# Tuning a minibinder against UPF0301 protein UK23_20975

The target is UPF0301 protein UK23_20975, from Actinomycetes.

Target sequence: MRPDAEVEPGSLLVAAPSLNDPNFTRTVVYIIDQRPEGTLGVVLNRPSDVAVHDVLPPWGPHVTKPQCIYIGGPVEQKTALCLAALKAGTDPSAVEGLVGVQGPVALIDLDAEPEDLMPLVRGLRVFAGYSGWGEGQLAGEIERGDWIVVTGLADDVLVGANVDLWGRVLRRQGMPLALLSTYPKDVREN

Starting binder: MIIFVMKDKDDPDRVLVRFKDGEYESVTKEELKALLKKEGLDSEAVDGLDDENSYVPFIRKKLN

Predicted complex (target, then binder):
Amino acid sequence: MRPDAEVEPGSLLVAAPSLNDPNFTRTVVYIIDQRPEGTLGVVLNRPSDVAVHDVLPPWGPHVTKPQCIYIGGPVEQKTALCLAALKAGTDPSAVEGLVGVQGPVALIDLDAEPEDLMPLVRGLRVFAGYSGWGEGQLAGEIERGDWIVVTGLADDVLVGANVDLWGRVLRRQGMPLALLSTYPKDVREN
Amino acid sequence: MIIFVMKDKDDPDRVLVRFKDGEYESVTKEELKALLKKEGLDSEAVDGLDDENSYVPFIRKKLN
Repeated sequence: MRPDAEVEPGSLLVAAPSLNDPNFTRTVVYIIDQRPEGTLGVVLNRPSDVAVHDVLPPWGPHVTKPQCIYIGGPVEQKTALCLAALKAGTDPSAVEGLVGVQGPVALIDLDAEPEDLMPLVRGLRVFAGYSGWGEGQLAGEIERGDWIVVTGLADDVLVGANVDLWGRVLRRQGMPLALLSTYPKDVREN
Repeated sequence: MIIFVMKDKDDPDRVLVRFKDGEYESVTKEELKALLKKEGLDSEAVDGLDDENSYVPFIRKKLN
């Protein structure tokens, strides 16, 4: 079995304490698409000082608090992706401007009119930049222990800046993974 | 609507493209560039695909 065989849209990559890349230390990555050729995700737990209304004014009032841009990864940070949790009963394949990811989680086309989509949306988050892995890259990183792969929840996408998402995700896995959640934040993590 | 574009590691002249509600399709880079130009989209993004940038989410929006 390949190390990334359990990775699918809606999975989380939880940075192991040993992961020292400053782009990813203590991060939780939500997987948007997974194929043999590569993997696409966004970091969920790196809010920025940039308000959504300053860069995407029509969307600013609609974004889940704290209503700031989150840093989704190092790739193309001058571009944005938007993830939403949809209200129950919404089929994203039937709606212009939505692309289903997994369960109630969808991508929003930010060129759509917000008023057309917001009746269907429970909450949404805007990410500057994204995280990508080429063929074999994520499998290698998992094999050397950089990432812990777990099931994601729609509420993980919407978590606010006052929540330690990294610790929360680890605690809900139970023992032994929950023990990692007590790992102290290190000065290099800022 | 084009959602994702990926490098085709087996053929450097082709890419894998996913449309909304579709499966991935293999097309030539030239065919995709022509489609992007016809739709008024950034066709140069196709040339940026490599071993480290093998994935382009076309559903992304430029800021500023």

Every structure and outcome here reflects a computed view of the interface, not a laboratory measurement.

## Trial 1: I3M+V56A

With I3M+V56A on the binder, predicted affinity falls sharply relative to the starting design, our first reference. Both positions lie on binder strands: Ile3 rests against target Val99, while Val56 only grazes target Tyr130. The variant has no reliable docked position, so its contacts cannot tell us which swap does the damage.

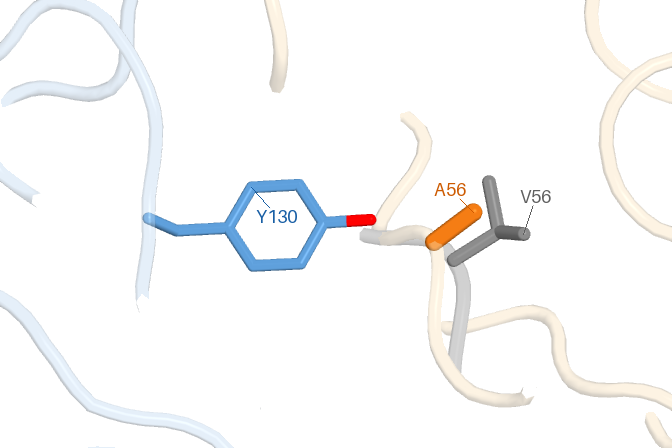
V56A beside target Tyr130, with the old side chain in gray, the new one in orange and the target in blue. Each close-up shows one of several predicted models, with close polar atoms joined by dashes; the discussion ignores those that don't recur across predictions.

## Trial 2: I3V+I59P

I3V+I59P produces looser predicted binding than the reference. Binder Val3 keeps the contact with target Val99. Binder Ile59 lies against target Val99, Leu107 and Asp109, but proline retains only Leu107, and neighboring Arg60 loses target Leu81. Proline lacks a backbone NH and suits strands poorly, making it the likelier culprit, though neither swap is tested alone.

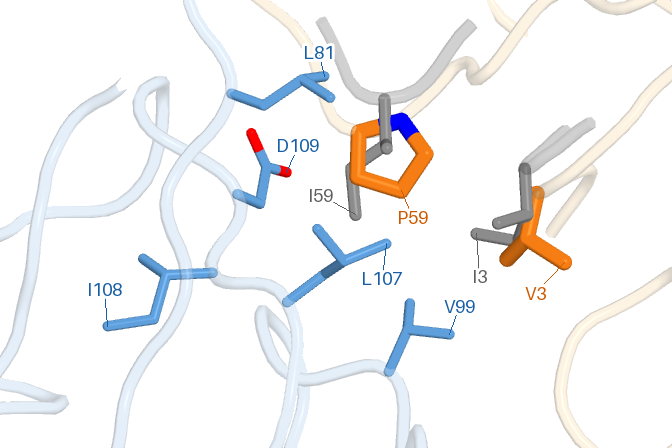
I59P and I3V with target Leu81, Val99, Leu107 and Asp109.

## Trial 3: I59R+R60N

I59R+R60N yields a binder predicted to grip the target less firmly than the reference. Arg59 touches target Asp109 but gives up the nonpolar Val99 and Leu107. In the adjoining binder loop, Asn60 keeps target Thr79 while losing Leu81 and the salt bridge to Glu76. Lost packing and lost charge pairing may both contribute.

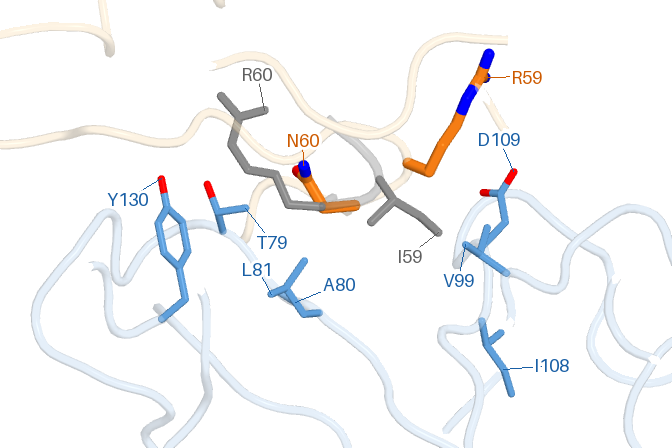
R60N and I59R among target Thr79, Leu81, Val99 and Asp109.

## Trial 4: K9E+K20I

For K9E+K20I, computed affinity drops far below that of the reference. Two binder loop lysines disappear: Lys9, which forms a salt bridge with target Glu135, and Lys20, which hydrogen-bonds to the target backbone at Val95 and Leu98. The variant cannot be placed with confidence, but glutamate could repel Glu135, and an isoleucine side chain cannot donate hydrogen bonds.

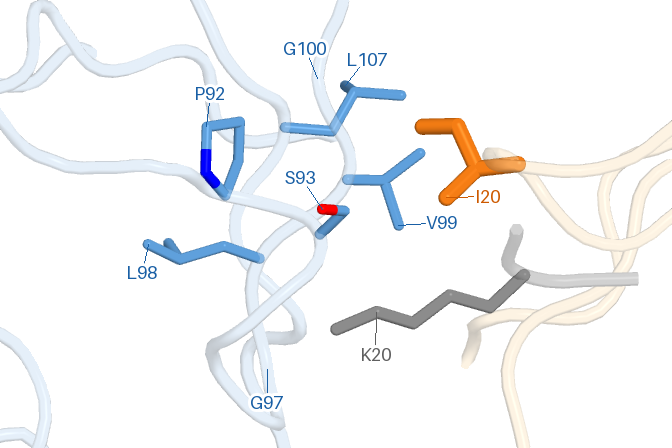
K20I near target Ser93, Leu98 and Val99, with the variant laid onto the reference pose.

## Trial 5: S54W+I59L

Compared with the reference, S54W+I59L loosens modelled binding. In a binder loop, Trp54 turns serine's glancing contacts with target Trp133 and Gly134 into fuller packing, and binder Arg18 gains a salt bridge to target Asp33. However, Leu59 loses target Leu107, and binder Lys9 stops packing against target Glu135. New contacts do not guarantee a net gain.

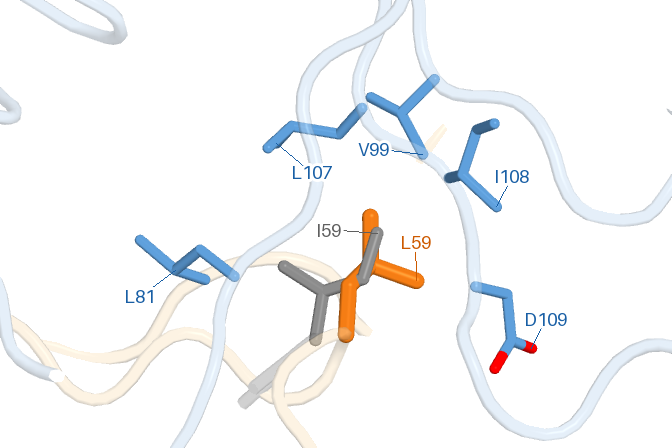
I59L with target Leu81, Val99, Leu107 and Asp109.

## Trial 6: K9E+K61E

K9E+K61E gives a binder expected to hold the target less firmly than the reference. Each swap replaces a salt bridge with a meeting of negative charges: Glu9 sits near target Glu135, and Glu61 near target Asp111. Loop position 61 keeps its packing and its backbone hydrogen bond to target Ala80, so repulsion is a plausible cause. Binder Arg60 also loses its bridge to target Glu76.

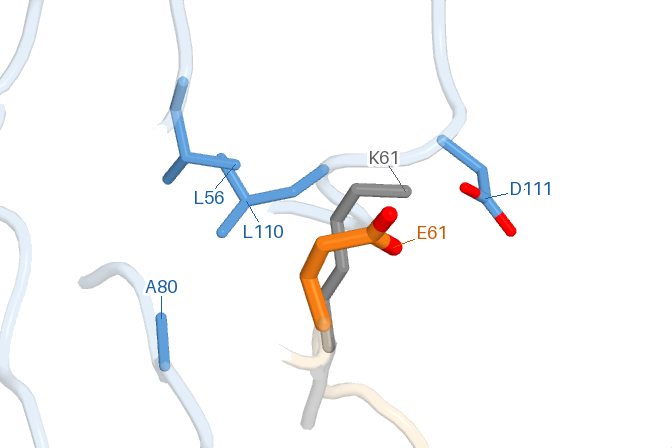
K61E with target Leu56, Ala80, Leu110 and Asp111.

## Trial 7: L16F+Y24M

With L16F+Y24M, predicted affinity decreases relative to the reference. Leu16, on the binder's second strand, leans on target Glu37, while loop residue Tyr24 hydrogen-bonds to target Asp33 and lies against Arg35. Methionine lacks tyrosine's hydroxyl, and phenylalanine may crowd its site. Both ideas remain tentative because the variant's placement is uncertain.

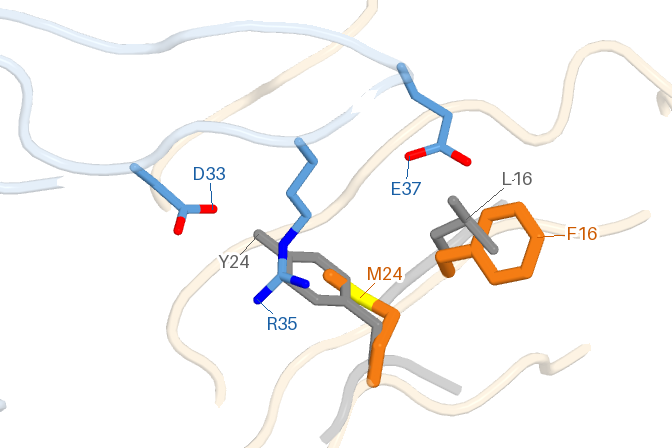
Y24M and L16F with target Asp33, Arg35 and Glu37.

## Trial 8: K9P

K9P produces tighter predicted binding than the reference. The salt bridge to target Glu135 goes, yet Pro9 still rests against that residue and now meets Glu37 too. Binder Phe4 also picks up target Ile32. Proline may steady this loop in a useful shape, outweighing the charge pair without bringing glutamate's repulsion. The K9P design becomes the reference.

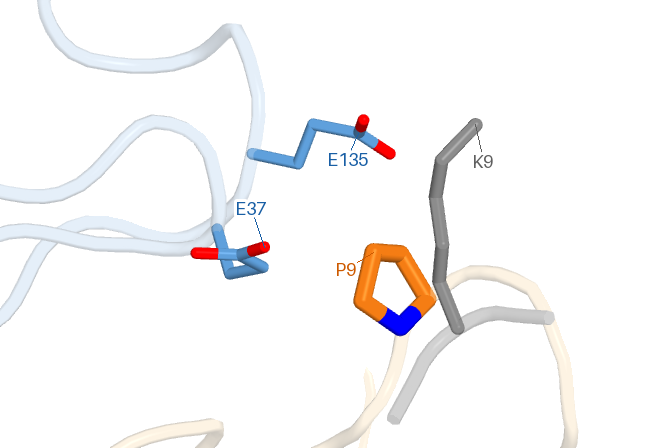
K9P with target Glu37 and Glu135.

## Trial 9: S43A+P57V

S43A+P57V yields a binder predicted to grip more firmly than the reference. Position 43, in a binder helix, makes no lasting target contact either way. On the fourth strand, Val57 keeps target Leu40 and Tyr130, loses Leu81 and adds a backbone hydrogen bond to Tyr130. Valine favors strands and restores a backbone NH, which may explain the gain, although S43A could contribute.

Elsewhere, the backbone of binder Met1 gains hydrogen bonds to target Asp109 and Asp111, while binder Ile3 leaves target Val99. Both swaps are carried forward.

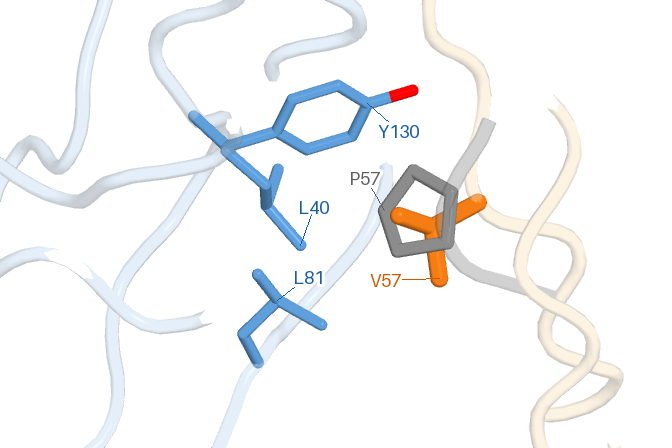
P57V with target Leu40, Leu81 and Tyr130.

## Trial 10: M1R+M6E

For M1R+M6E, modelled affinity is far lower than for the new reference. Binder Met1 bonds to the target through its backbone, which arginine could in principle also do. Met6, on the first strand, nestles against target Arg35, Glu37 and Gly38, so glutamate there risks repelling Glu37. No dependable pose emerges to check this.

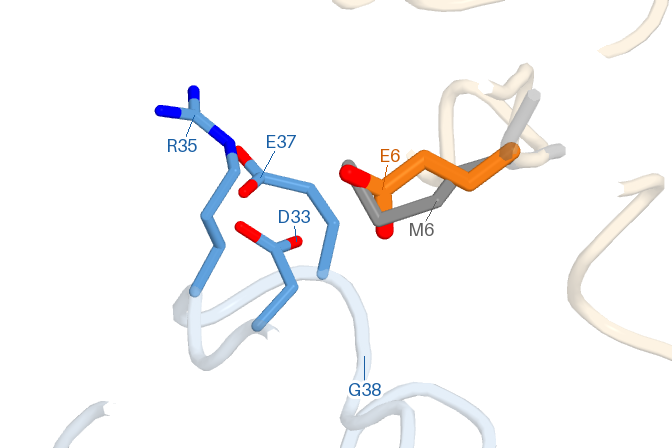
M6E with target Asp33, Arg35, Glu37 and Gly38.

## Trial 11: Y24R+R60L

Y24R+R60L produces much looser computed binding than the reference. In the current reference, binder Arg60 pairs with target Asp111, and binder Tyr24 hydrogen-bonds to target Asp33 while touching Arg35. Leucine cannot form the salt bridge, and Arg24 would bring positive charge toward target Arg35. These are inferences, as the variant has no trustworthy placement.

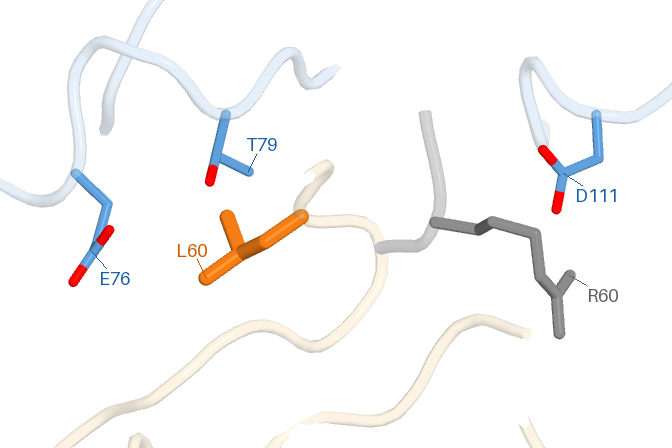
R60L near target Glu76, Thr79 and Asp111, with the variant superimposed on the reference pose.

## Trial 12: D51P

D51P leaves the binder with a weaker predicted grip than the reference. Loop residue Asp51 has no persistent target contact, and proline merely brushes target Gln137. Binder Tyr24 loses packing against target Asp33, while binder Lys61 gains it against target Asp111. These small shifts do not clearly explain the decline.

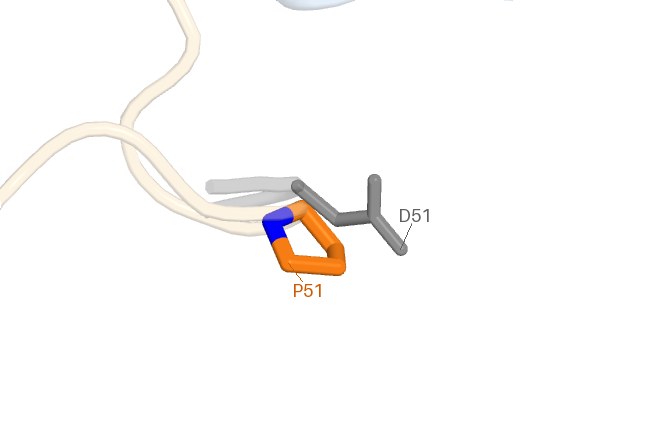
D51P, with no target residue near enough to be drawn.

## Trial 13: R18E+K61E

With R18E+K61E, expected affinity falls steeply relative to the reference. There, Arg18 on the binder's second strand forms a salt bridge with target Asp33, and binder Lys61 lies against target Leu56 and Leu110. The variant's position is unresolved, but both charge reversals plausibly work against a surface carrying Asp33 and Asp111.

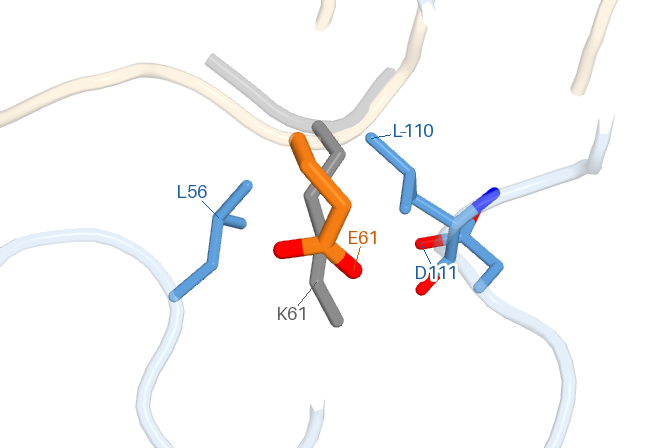
K61E with target Leu56, Leu110 and Asp111.

## Trial 14: Y24H+Y55E

Compared with the reference, Y24H+Y55E gives far looser predicted binding. Both binder tyrosines hydrogen-bond to target Asp33, and Tyr55, on the fourth strand, also covers target Gly38, Thr39 and Leu40. Histidine has a shorter reach, and glutamate would put an acid beside Asp33. Either could matter, and no convincing docked arrangement is found.

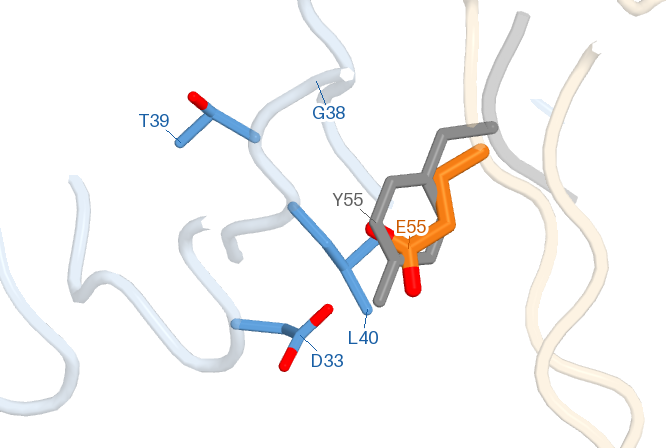
Y55E with target Asp33, Gly38, Thr39 and Leu40.

## Trial 15: Y55K+I59K

Y55K+I59K yields a binder modelled to hold on much less firmly than the reference. Lys55 loses all of tyrosine's contacts and only skims target Tyr130. Lys59 gives up isoleucine's current partners, target Thr79 and Leu81, and scarcely reaches Asp111. Binder Val57 also leaves target Leu40. Even near acidic residues, positive charge seems a poor substitute for close packing along this strand.

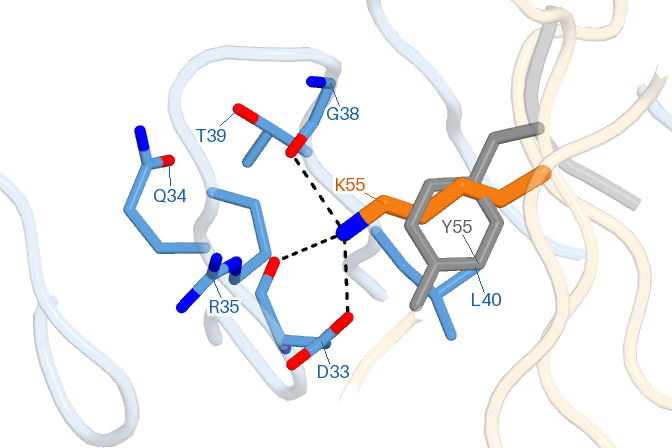
Y55K with target Asp33, Arg35, Gly38, Thr39 and Leu40.

## Trial 16: D51P+I59V

For D51P+I59V, predicted affinity rises above that of the reference. Pro51 makes no sustained target contact, and Val59 keeps target Thr79 but drops Leu81, so the contacts do not explain the gain. Because D51P alone fares worse, I59V appears to be the helpful swap, at least alongside Pro51. Valine may preserve isoleucine's strand-friendly branching in a smaller volume. Both swaps join the reference.

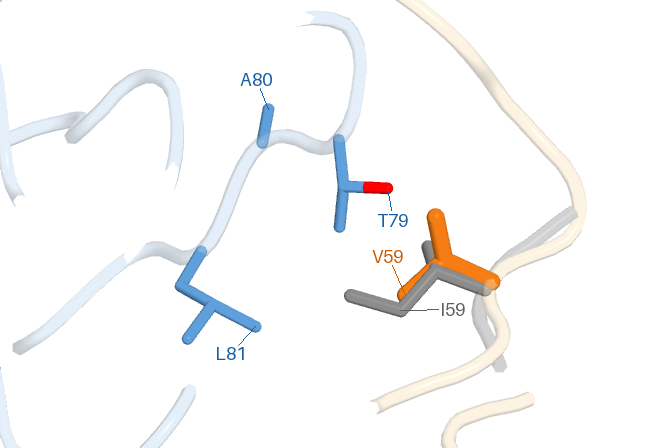
I59V with target Thr79, Ala80 and Leu81.

## Trial 17: V59L+R60L

V59L+R60L produces much weaker computed binding than the reference. Leu59 loses target Thr79 and finds no steady partner, while Leu60 trades the salt bridge with target Asp111 for contact with Leu81. Binder Met1 also loses its bond to Asp111. New packing of binder Ile2 against target Val99 and Leu107 apparently fails to compensate.

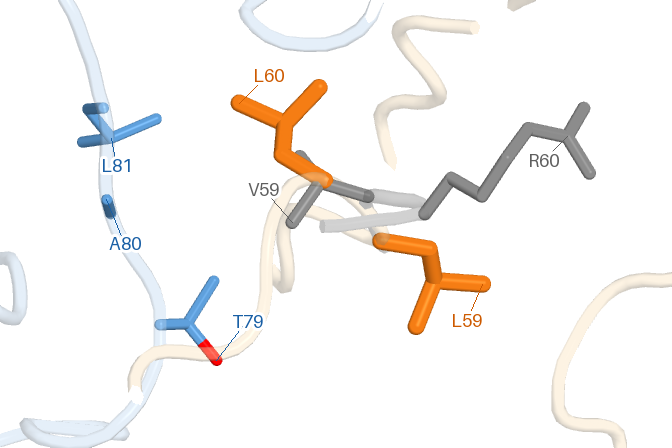
R60L and V59L near target Thr79, Ala80 and Leu81, with the old binder laid onto the new pose.

## Trial 18: R18Q

R18Q yields a binder predicted to grip far less firmly than the reference. The salt bridge to target Asp33 vanishes, Gln18 makes only faint contact with target Arg35, and binder Phe4 loses target Val99. This lone swap removes a charge without reversing it, which suggests that the pairing with Asp33 is itself valuable.

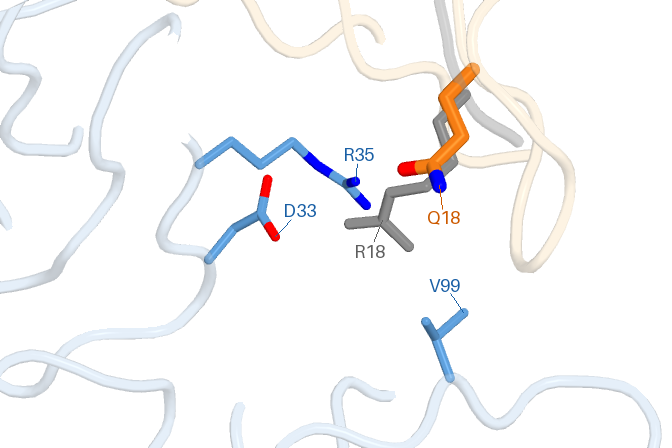
R18Q with target Asp33, Arg35 and Val99.

## The resulting design

The best design carries K9P+S43A+D51P+P57V+I59V. It is predicted to bind far better than the start, with a confidently modelled interface.

Final binder: MIIFVMKDPDDPDRVLVRFKDGEYESVTKEELKALLKKEGLDAEAVDGLDPENSYVVFVRKKLN

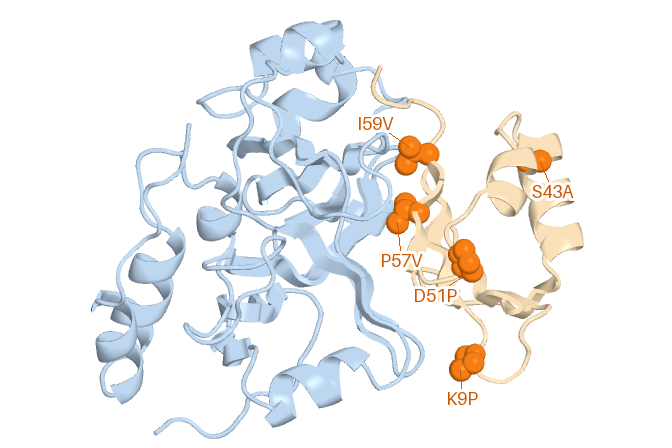
The whole final complex, with the target in pale blue, the binder in pale orange and side chains that differ from the start as orange spheres.

## What this target wants from a binder

The predictions favor surrounding target Asp33 with a positive charge from binder Arg18 and hydrogen bonds from Tyr24 and Tyr55. The evidence is cleanest for Arg18, since the tyrosines change only in paired swaps.

Along the binder's fourth strand, they favor an aromatic ring at 55 and compact, beta-branched residues after it: Val57 against target Leu40 and Tyr130, and Val59 against target Thr79. In the loops, they favor Pro9 beside target Glu37 and Glu135, and Arg60 paired with target Asp111.

Nonpolar binder side chains complete the modelled interface. Phe4 meets target Leu40, Val99 and Leu107, Met6 covers target Arg35, Glu37 and Gly38, and Leu63 sits by target Val55 and Leu56. Phe4 and Leu63 are never swapped, so their importance is inferred from contacts alone.

The predictions disfavor designs with glutamate facing the target's acidic residues, with Arg18, Arg60 or either tyrosine replaced, or with proline, leucine or a long basic side chain at binder position 59.